User: Our target is sulfite reductase from a Hyphomicrobiaceae bacterium, possibly just one domain of it, and the binder is a 94-residue minibinder.
Target sequence: MPNIITANLLRTGDVVYFAGLNNWVREIGDATVAKDKDELSELEKTAQRDVESQRVISVYAMDVELVDGRPEPRSVRERIRAALGPSV
Starting binder sequence: SKEKAKRLKKYVEKAVDRDVKYAKSLNLNDEERLKVASYLAEDLLMNVKGYIIGNGIPGGRELFYENLKEIYEKSKDPLVKQFVKISMEKLKAQ

In silico complex, binder last:
Amino acid sequence: MPNIITANLLRTGDVVYFAGLNNWVREIGDATVAKDKDELSELEKTAQRDVESQRVISVYAMDVELVDGRPEPRSVRERIRAALGPSV
Amino acid sequence: SKEKAKRLKKYVEKAVDRDVKYAKSLNLNDEERLKVASYLAEDLLMNVKGYIIGNGIPGGRELFYENLKEIYEKSKDPLVKQFVKISMEKLKAQ
């Protein structure tokens, strides 16, 4: 099952998606995809560094499906989260 | 501080407005509305947690709850009241 990592930015509270260390994107389709558990473990370790440096909070892995090679939400909860704009 | 509390209140008000407008755009029946409101409430709590921690707001969680309570008490919109009540329940459960 492909996975991506999502979190909330500190200070703004915005929903973001992990695309590399210090690189959190607002568009789910631009997130780095882990294709298996080993890749996910490595992504989680890297993303945790941004938690430790107080860039993001509430980091978790979420299931996605790949549509034309880009990640899309599989659940209603994650679709809603991805659809909302920046926090205010 | 009083300034940080004021900013948080404005943030909460705007975020609630955003979420209710989103829910209204979906033209949901009653069952769908409750499900979507629950997901939006979870997202709101995560948004505000990031804001509170990132801006260093003392007593921010308690202020958040009071902001929701005030919106609930003052609003005449049943969808706003429903959403805020769900959000308050989830916040208390944390």
What does the site look like?

Expert: Structures and outcomes here are all computed: each result is a predicted shift in binding, not a laboratory measurement. The target offers a helix carrying Val76, Arg77, Ile80, Arg81, Ala83 and Leu84, a tail from Gly85 to Val88, and strands and loops around Asn8 to Val15 and Ile57 to Tyr60. So it mixes greasy patches, two positive charges and exposed backbone.

The binder lays two helices on it. On helix 1, Tyr11 packs on the target's Thr12, Ser87 and Val88 and hydrogen-bonds to Ser87 and the backbone of Thr12, while Arg18 and Tyr22 sit near Leu84. On helix 2, Val36, Tyr39 and Leu40 cover Ile80, Glu42 and Asp43 pair with Arg77 and Arg81, and Asn47, Gly50, Ile53 and Asn55 run along the Leu10 to Gly13 stretch.

User: The first step puts histidine in place of Met46 and glutamate in place of Asn55, both on helix 2. What happens?

Expert: The pair is expected to reduce affinity strongly, so the starting design stays the best design so far. Met46 packs on the target's Asn8, and the side chain of Asn55 hydrogen-bonds to the backbone of Arg11. The variant's placement is too uncertain to read new contacts. Glutamate's negative charge may suit the spot less well than neutral asparagine, but the two swaps can't be separated.

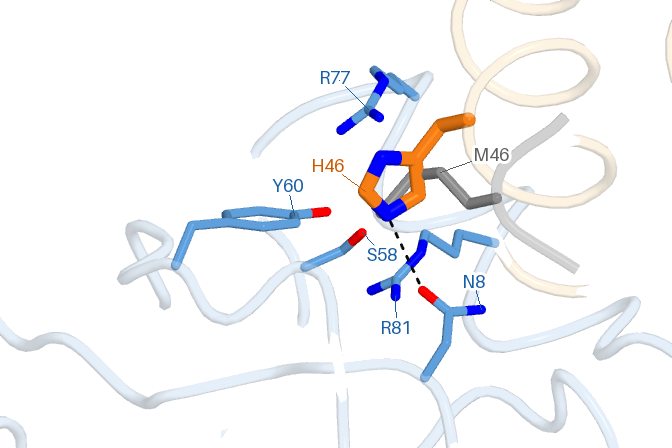
Histidine in place of Met46, with the old side chain gray, the new one orange and the target's Asn8, Ser58, Tyr60, Arg77 and Arg81 blue. Dashes in these pictures mark polar contacts in a single prediction; the text counts only contacts that most of the models share.

User: Next, asparagine replaces Tyr11 on helix 1 and Ile53 on helix 2. Does the interface tolerate that?

Expert: No, a large loss of affinity is expected, and neither swap is kept. Tyr11 gives up an aromatic ring that packs on Thr12, Ser87 and Val88, and Ile53 gives up its packing on the target's Leu10. No reliable pose shows what the asparagines do instead. Small polar side chains probably fill these greasy contacts poorly, though the blame can't be divided.

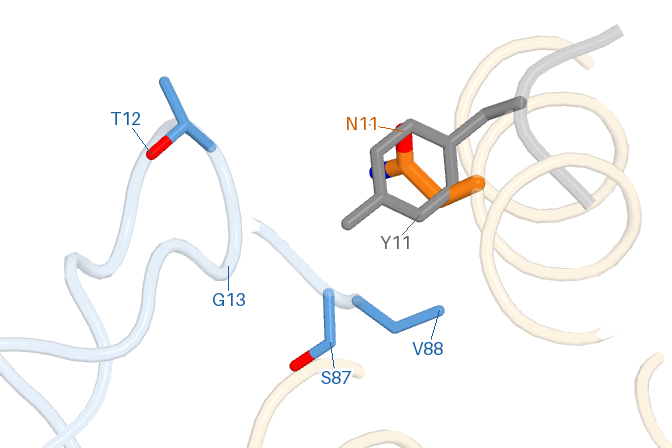
Asparagine in place of Tyr11, near the target's Thr12, Gly13, Ser87 and Val88.

User: What about phenylalanine in place of Arg18 on helix 1, together with alanine in place of Met46?

Expert: This step is also expected to reduce affinity by a wide margin, and the best design so far is unchanged. Arg18 does two jobs: it packs on Leu84 and hydrogen-bonds to the backbone of the target's Gly85. Phenylalanine can't make that hydrogen bond, and alanine is much smaller than the methionine that packs on Asn8. Either could contribute, but the variant's pose is not dependable enough to say.

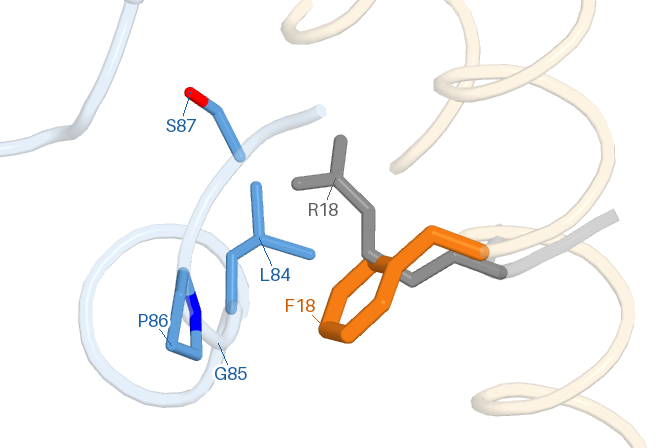
Phenylalanine in place of Arg18, near the target's Leu84, Gly85, Pro86 and Ser87.

User: Now tryptophan takes the place of Asp43 and arginine the place of Asn47, both on helix 2.

Expert: Affinity is expected to stay about the same, so the swaps are not carried forward. Asp43 loses its salt bridge with the target's Arg81, but Trp43 packs on Tyr60, Arg77, Glu78 and Arg81 and hydrogen-bonds to the backbone of Arg77. Arg47 trades asparagine's bonds to Ser87 and the backbone of Gly13 for bonds to the backbone of Gly13, Leu84, Gly85 and Pro86. Gains and losses may simply cancel; Tyr39 also loses its packing on Val76, and Met46 its packing on Asn8.

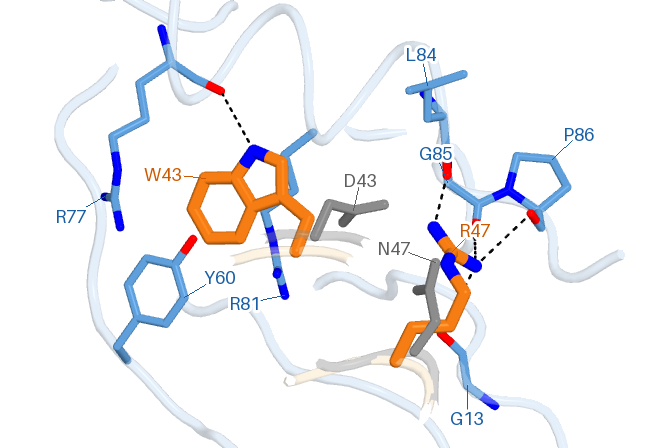
Tryptophan in place of Asp43 and arginine in place of Asn47, with the target's Gly13, Tyr60, Arg77, Arg81, Leu84, Gly85 and Pro86.

User: The following step changes two tyrosines: glutamine in place of Tyr22 on helix 1, arginine in place of Tyr39 on helix 2.

Expert: The double swap is expected to reduce affinity severely and is dropped. Tyr22 packs on Ile80, Ala83 and Leu84; Tyr39 packs on Val76, Arg77 and Ile80. Both rings cover the greasy face of the target's helix. An arginine at 39 would also bring positive charge towards the target's Arg77, a likely handicap, but no trustworthy pose confirms it or separates the two swaps.

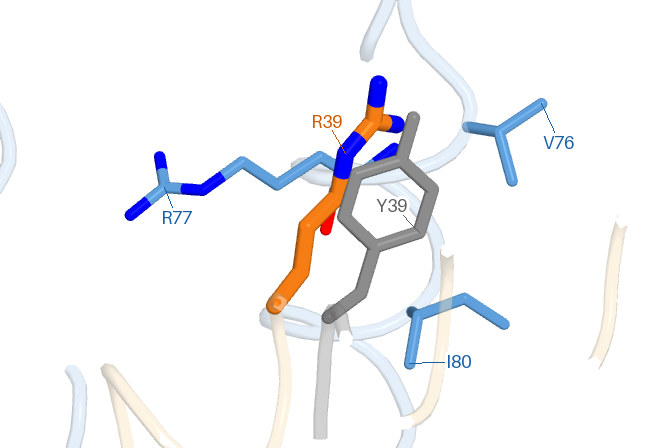
Arginine in place of Tyr39, near the target's Val76, Arg77 and Ile80.

User: Here is a single, subtle swap: phenylalanine in place of Tyr11. The ring stays and only the hydroxyl goes.

Expert: Even so, it is expected to reduce affinity greatly, and tyrosine stays. Phe11 still packs on Thr12, Ser87 and Val88, just as Tyr11 does. What disappears is the hydrogen bonding to Ser87 and to the backbone of Thr12. With nothing else altered, the likely reason is the lost hydroxyl: packing alone doesn't seem to be enough here.

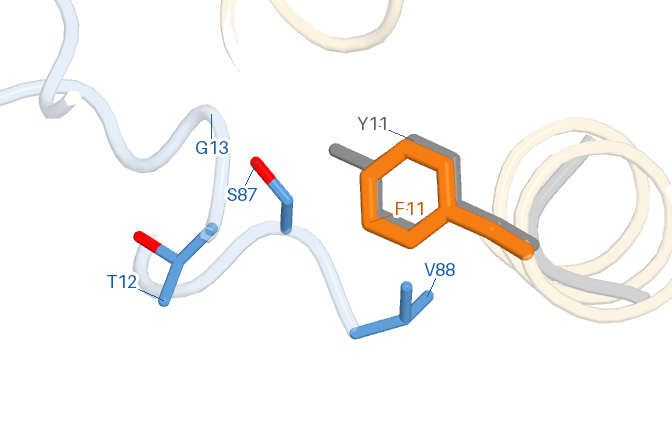
Phenylalanine in place of Tyr11, near the target's Thr12, Gly13, Ser87 and Val88.

User: What if both side chains grow, with tryptophan in place of Asp19 on helix 1 and phenylalanine in place of Val36 on helix 2?

Expert: That step is expected to cost a great deal of affinity, and neither swap is adopted. Asp19 sits at the rim, only just reaching the target's Leu84, while Val36 packs on Ile80. The extra bulk may not fit between the two surfaces, but the variant has no clear pose, so the fault could lie with either residue.

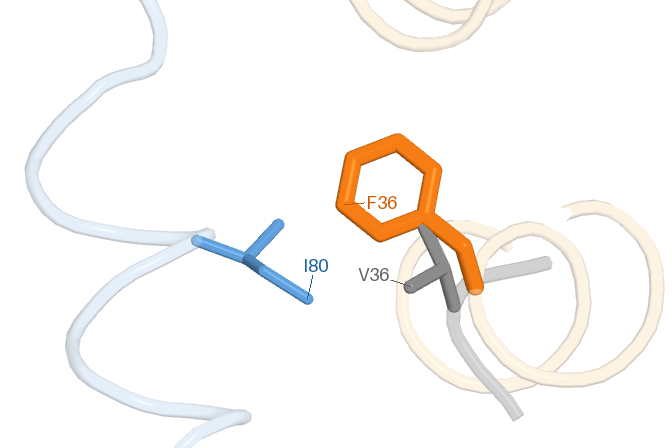
Phenylalanine in place of Val36, near the target's Ile80.

User: Then comes lysine in place of Glu31, at the start of helix 2. Is it even near the target?

Expert: Not closely, yet this single swap is expected to enhance affinity, so it becomes part of the best design so far. Neither Glu31 nor Lys31 holds a steady contact with the target. The charge flips from negative to positive, but the contacts don't explain why that should help.

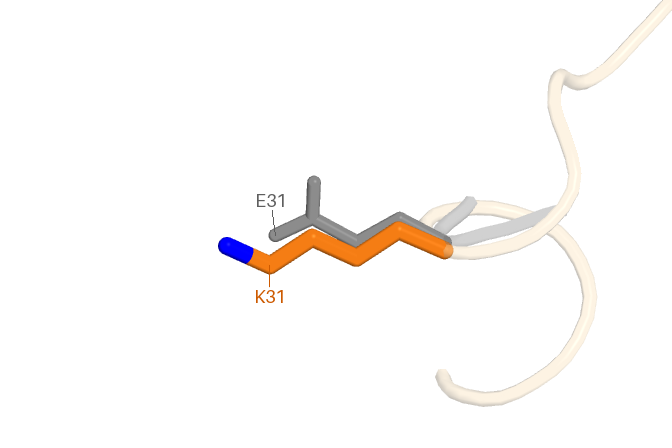
Lysine in place of Glu31, with no target residue close enough to be drawn.

User: With Lys31 in place, arginine replaces Gly50 and lysine replaces Asn55, both on helix 2.

Expert: A steep drop in affinity is expected, and the best design so far keeps Gly50 and Asn55. The backbone of Gly50 hydrogen-bonds with the backbone of the target's Arg11, and the Asn55 side chain bonds to that same residue's backbone. Two long, positive side chains here probably crowd the site and sit badly near Arg11's own charge. The new pose is unclear, so this remains a guess about the pair.

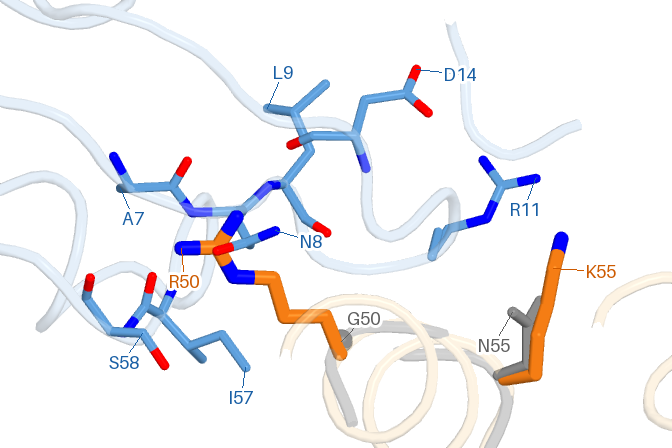
Arginine in place of Gly50 and lysine in place of Asn55, laid onto the earlier design's pose, with the target's Ala7, Asn8, Leu9, Arg11, Asp14, Ile57 and Ser58.

User: Next, glutamate goes in place of Tyr11 and lysine in place of Glu42.

Expert: This is expected to reduce affinity heavily, and it is not kept. Glutamate has no ring to replace tyrosine's packing on Thr12, Ser87 and Val88. Lysine turns the salt bridge between Glu42 and the target's Arg77 into a pairing of like charges. Both changes look unfavorable on paper, but without a firm pose their shares can't be told apart.

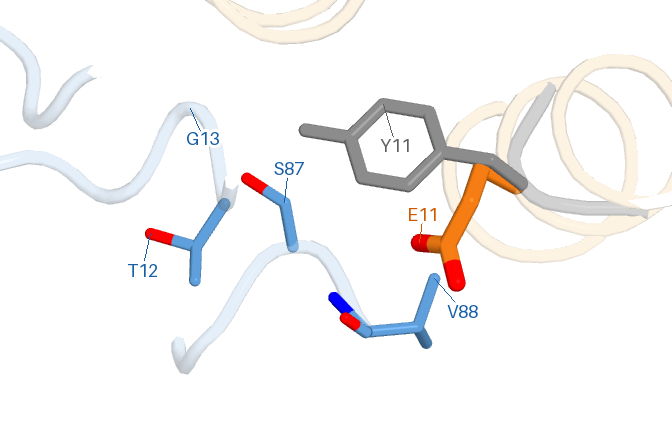
Glutamate in place of Tyr11, laid onto the earlier design's pose, near the target's Thr12, Gly13, Ser87 and Val88.

User: Arginine in place of Asn47 returns, this time with methionine in place of Leu40 on helix 2.

Expert: Together they are expected to enhance affinity, and both join the best design so far. Met40 still packs on Leu84 but lets go of Ile80. Arg47 packs on Gly13, giving up asparagine's hydrogen bonds to Ser87 and the backbone of Gly13. Nearby, Arg18 gains bonds to the backbone of Leu84 and Pro86 and packs on Val88, while Tyr11 loses its contacts with Ser87 and Met46 its packing on Asn8. Arg18's new bonds may account for the gain, but neither swap can claim it alone.

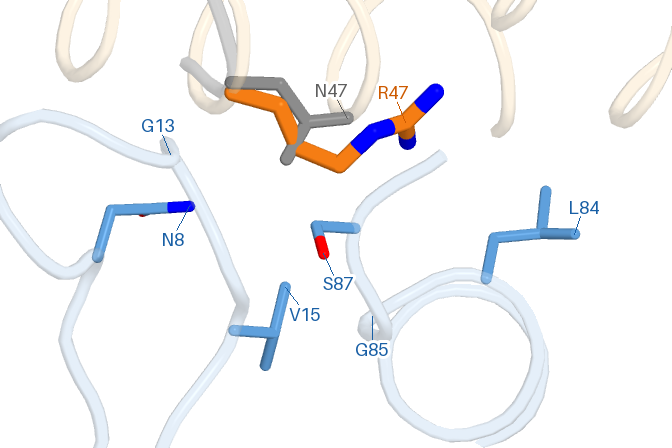
Arginine in place of Asn47, near the target's Asn8, Gly13, Val15, Leu84, Gly85 and Ser87.

User: On that design, serine replaces Tyr39 and methionine replaces Lys49, both on helix 2.

Expert: Affinity is expected to fall sharply, so both originals stay. Tyr39 packs on Val76, Arg77 and Ile80, whereas Ser39 keeps only Arg77. Met49 barely reaches Ile57, on which Lys49 packs. The shrunken side chain at 39 is a plausible main loss, though the swaps come as a pair. Some contacts do appear, including Tyr11 packing on Ser87 and Arg47 bonding to Ser87, but they don't seem to make up for it.

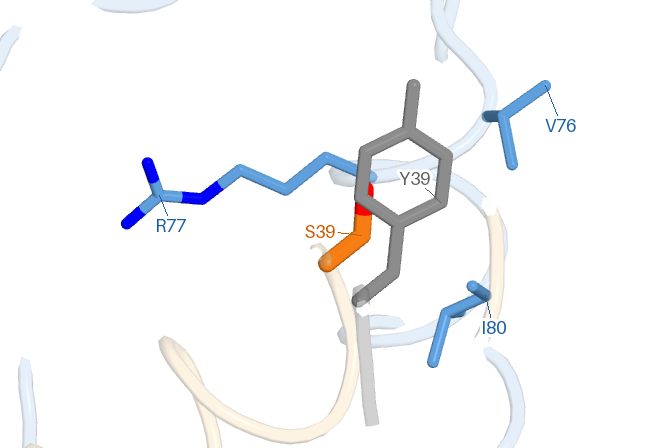
Serine in place of Tyr39, near the target's Val76, Arg77 and Ile80.

User: How about arginine in place of Met46 and tyrosine in place of Arg47?

Expert: The step is expected to reduce affinity plainly, though less drastically than many others, and it is set aside. Met46 only grazes its neighbors, but Arg46 comes close to the target's Arg77 and Arg81, where like charges should repel. Tyr47 still packs on Gly13. Elsewhere Asp43 loses a salt bridge with Arg77, and Arg18 its packing on Leu84. Repulsion at 46 is a reasonable suspect, but this pair doesn't isolate it.

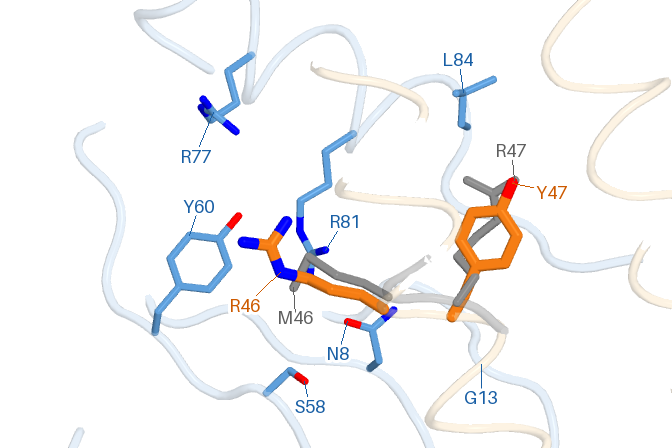
Arginine in place of Met46 and tyrosine in place of Arg47, with the target's Asn8, Gly13, Ser58, Tyr60, Arg77, Arg81 and Leu84.

User: Now leucine in place of Tyr22 on helix 1, with aspartate in place of Tyr51 on helix 2.

Expert: Expect a large reduction in affinity; the best design so far holds. Tyr22 packs on Ile80, Ala83 and Leu84, and Tyr51 packs on the target's Thr12. Leucine is at least still greasy, while aspartate swaps a ring for a small charged group, which probably gives up that packing. The variant's pose is uncertain, and the pair doesn't show which change matters more.

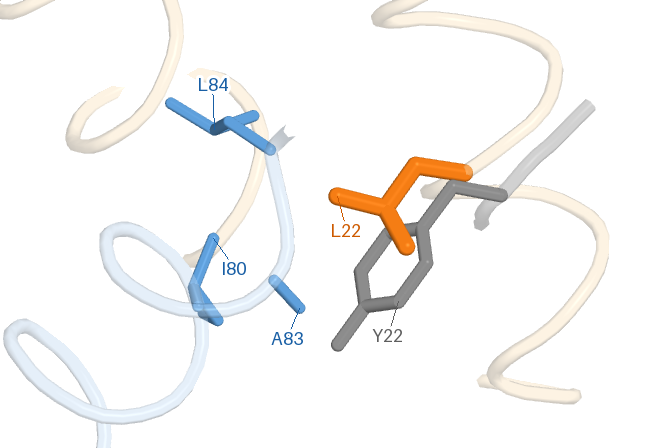
Leucine in place of Tyr22, near the target's Ile80, Ala83 and Leu84.

User: Next, lysine goes in place of Asp19 on helix 1 and alanine in place of Gly50 on helix 2.

Expert: This pair is expected to enhance affinity and is carried forward. Lys19 packs on Leu84, as Asp19 does. Ala50 loses the backbone hydrogen bond with Arg11 but packs on the target's Leu10 and Ile57, and Arg47 gains bonds to the backbone of Gly85 and Pro86. A small greasy side chain at 50 plausibly helps, although Lys19 may share the benefit. Some contacts are lost, among them the packing of Arg18 and Met40 on Leu84.

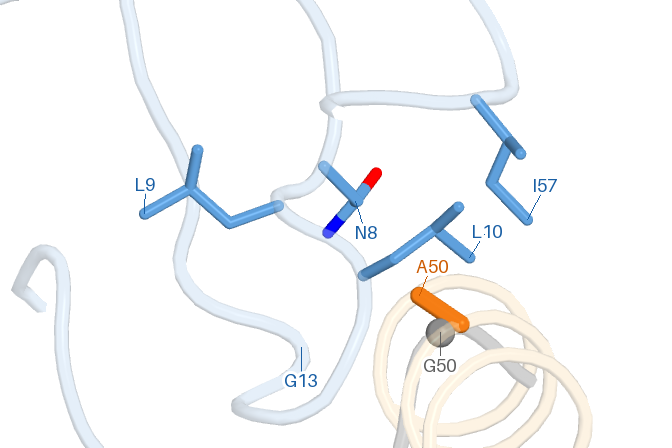
Alanine in place of Gly50, near the target's Asn8, Leu9, Leu10, Gly13 and Ile57.

User: Then valine replaces Tyr22 and leucine replaces Met46.

Expert: No real change in affinity is expected, so the best design so far keeps Tyr22 and Met46. Val22 packs on Leu84 but loses Ile80 and Ala83, and Leu46 barely meets the target where Met46 packs on Tyr60. Against that, Tyr11 regains its packing and hydrogen bond with Ser87, and Arg18 gains a bond to the backbone of Pro86. These shifts may offset one another.

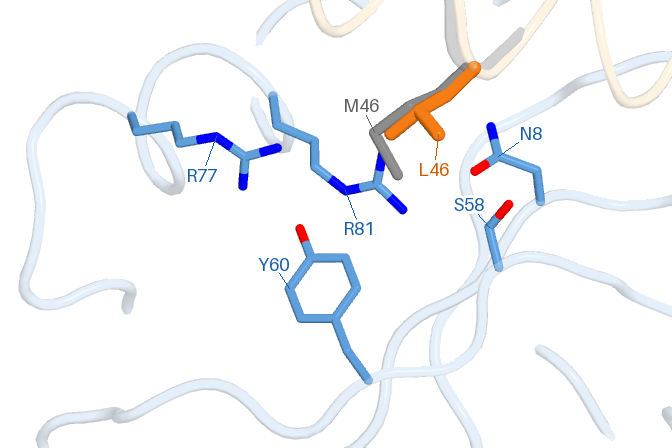
Leucine in place of Met46, near the target's Asn8, Ser58, Tyr60, Arg77 and Arg81.

User: What follows from glycine in place of Tyr39 and valine in place of Arg47?

Expert: The two are expected to reduce affinity, and they are rejected. Gly39 has no side chain to pack on Val76, Arg77 and Ile80. Val47 keeps its packing on Gly13 but can't make arginine's hydrogen bonds to the backbone of Gly85 and Pro86. Both losses are likely to hurt, in proportions this step leaves open.

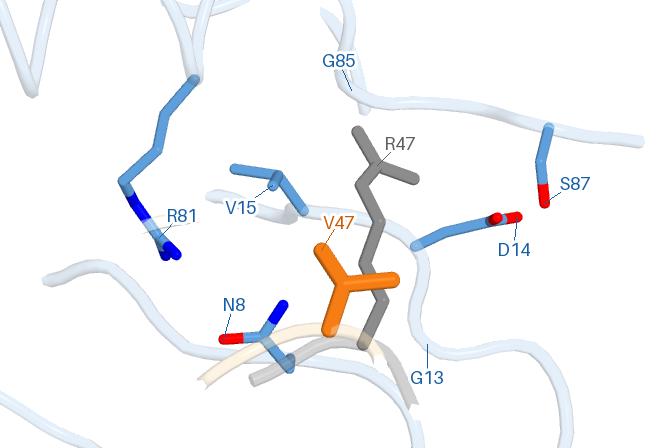
Valine in place of Arg47, near the target's Asn8, Gly13, Asp14, Val15, Arg81, Gly85 and Ser87.

User: And tyrosine in place of Arg47, this time on its own?

Expert: It is expected to reduce affinity, so Arg47 remains. Tyr47 actually packs more widely, on Gly13, Asp14 and Val15, but the bonds to the backbone of Gly85 and Pro86 are gone, and Lys14 and Ala15 lose their packing on Val88. Polar reach towards the tail seems worth more here than a larger ring.

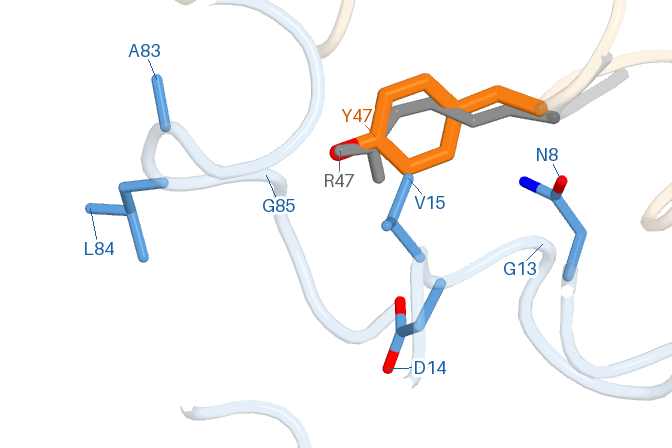
Tyrosine in place of Arg47, near the target's Asn8, Gly13, Asp14, Val15, Ala83, Leu84 and Gly85.

User: Which design comes out best overall?

Expert: It is the one carrying Lys19, Lys31, Met40, Arg47 and Ala50, and it is expected to enhance affinity strongly over the starting design.
Final binder sequence: SKEKAKRLKKYVEKAVDRKVKYAKSLNLNDKERLKVASYMAEDLLMRVKAYIIGNGIPGGRELFYENLKEIYEKSKDPLVKQFVKISMEKLKAQ

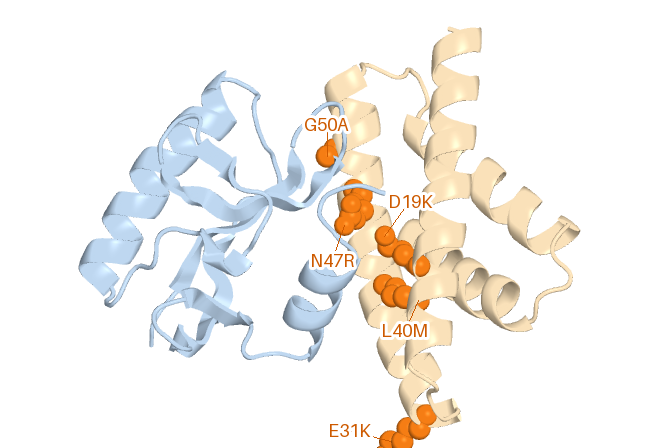
The whole final complex, with the target pale blue, the binder pale orange and the side chains that differ from the start shown as orange spheres.

User: So what does this target want from a binder?

Expert: The predictions favor a tyrosine at 11, with both ring and hydroxyl, against Thr12 and the tail; losing the hydroxyl alone is costly. They also favor a tyrosine at 39 over Val76, Arg77 and Ile80, since arginine, serine and glycine all come out worse, though always alongside another swap. Position 22 looks more forgiving: valine there, paired with Leu46, is roughly neutral.

At 47, arginine is preferred to tyrosine, and it can reach the backbone of Gly85 and Pro86. Its introduction helps alongside Met40 but not alongside Trp43, so its own contribution is unsettled. At 50, small alanine is favored in company with Lys19, while bulky arginine fares badly in company with Lys55. Ile53 suits greasy Leu10, and neutral Asn55 suits the backbone of Arg11, though both were tested only in pairs.

Near Arg77 and Arg81, acids such as Glu42 and Asp43 make sense, and added positive charge is best avoided. Asp43 may not be indispensable, since tryptophan there, with Arg47, is neutral. Lys31 is favored for reasons the contacts don't reveal. Whether any of these designs truly binds remains unknown.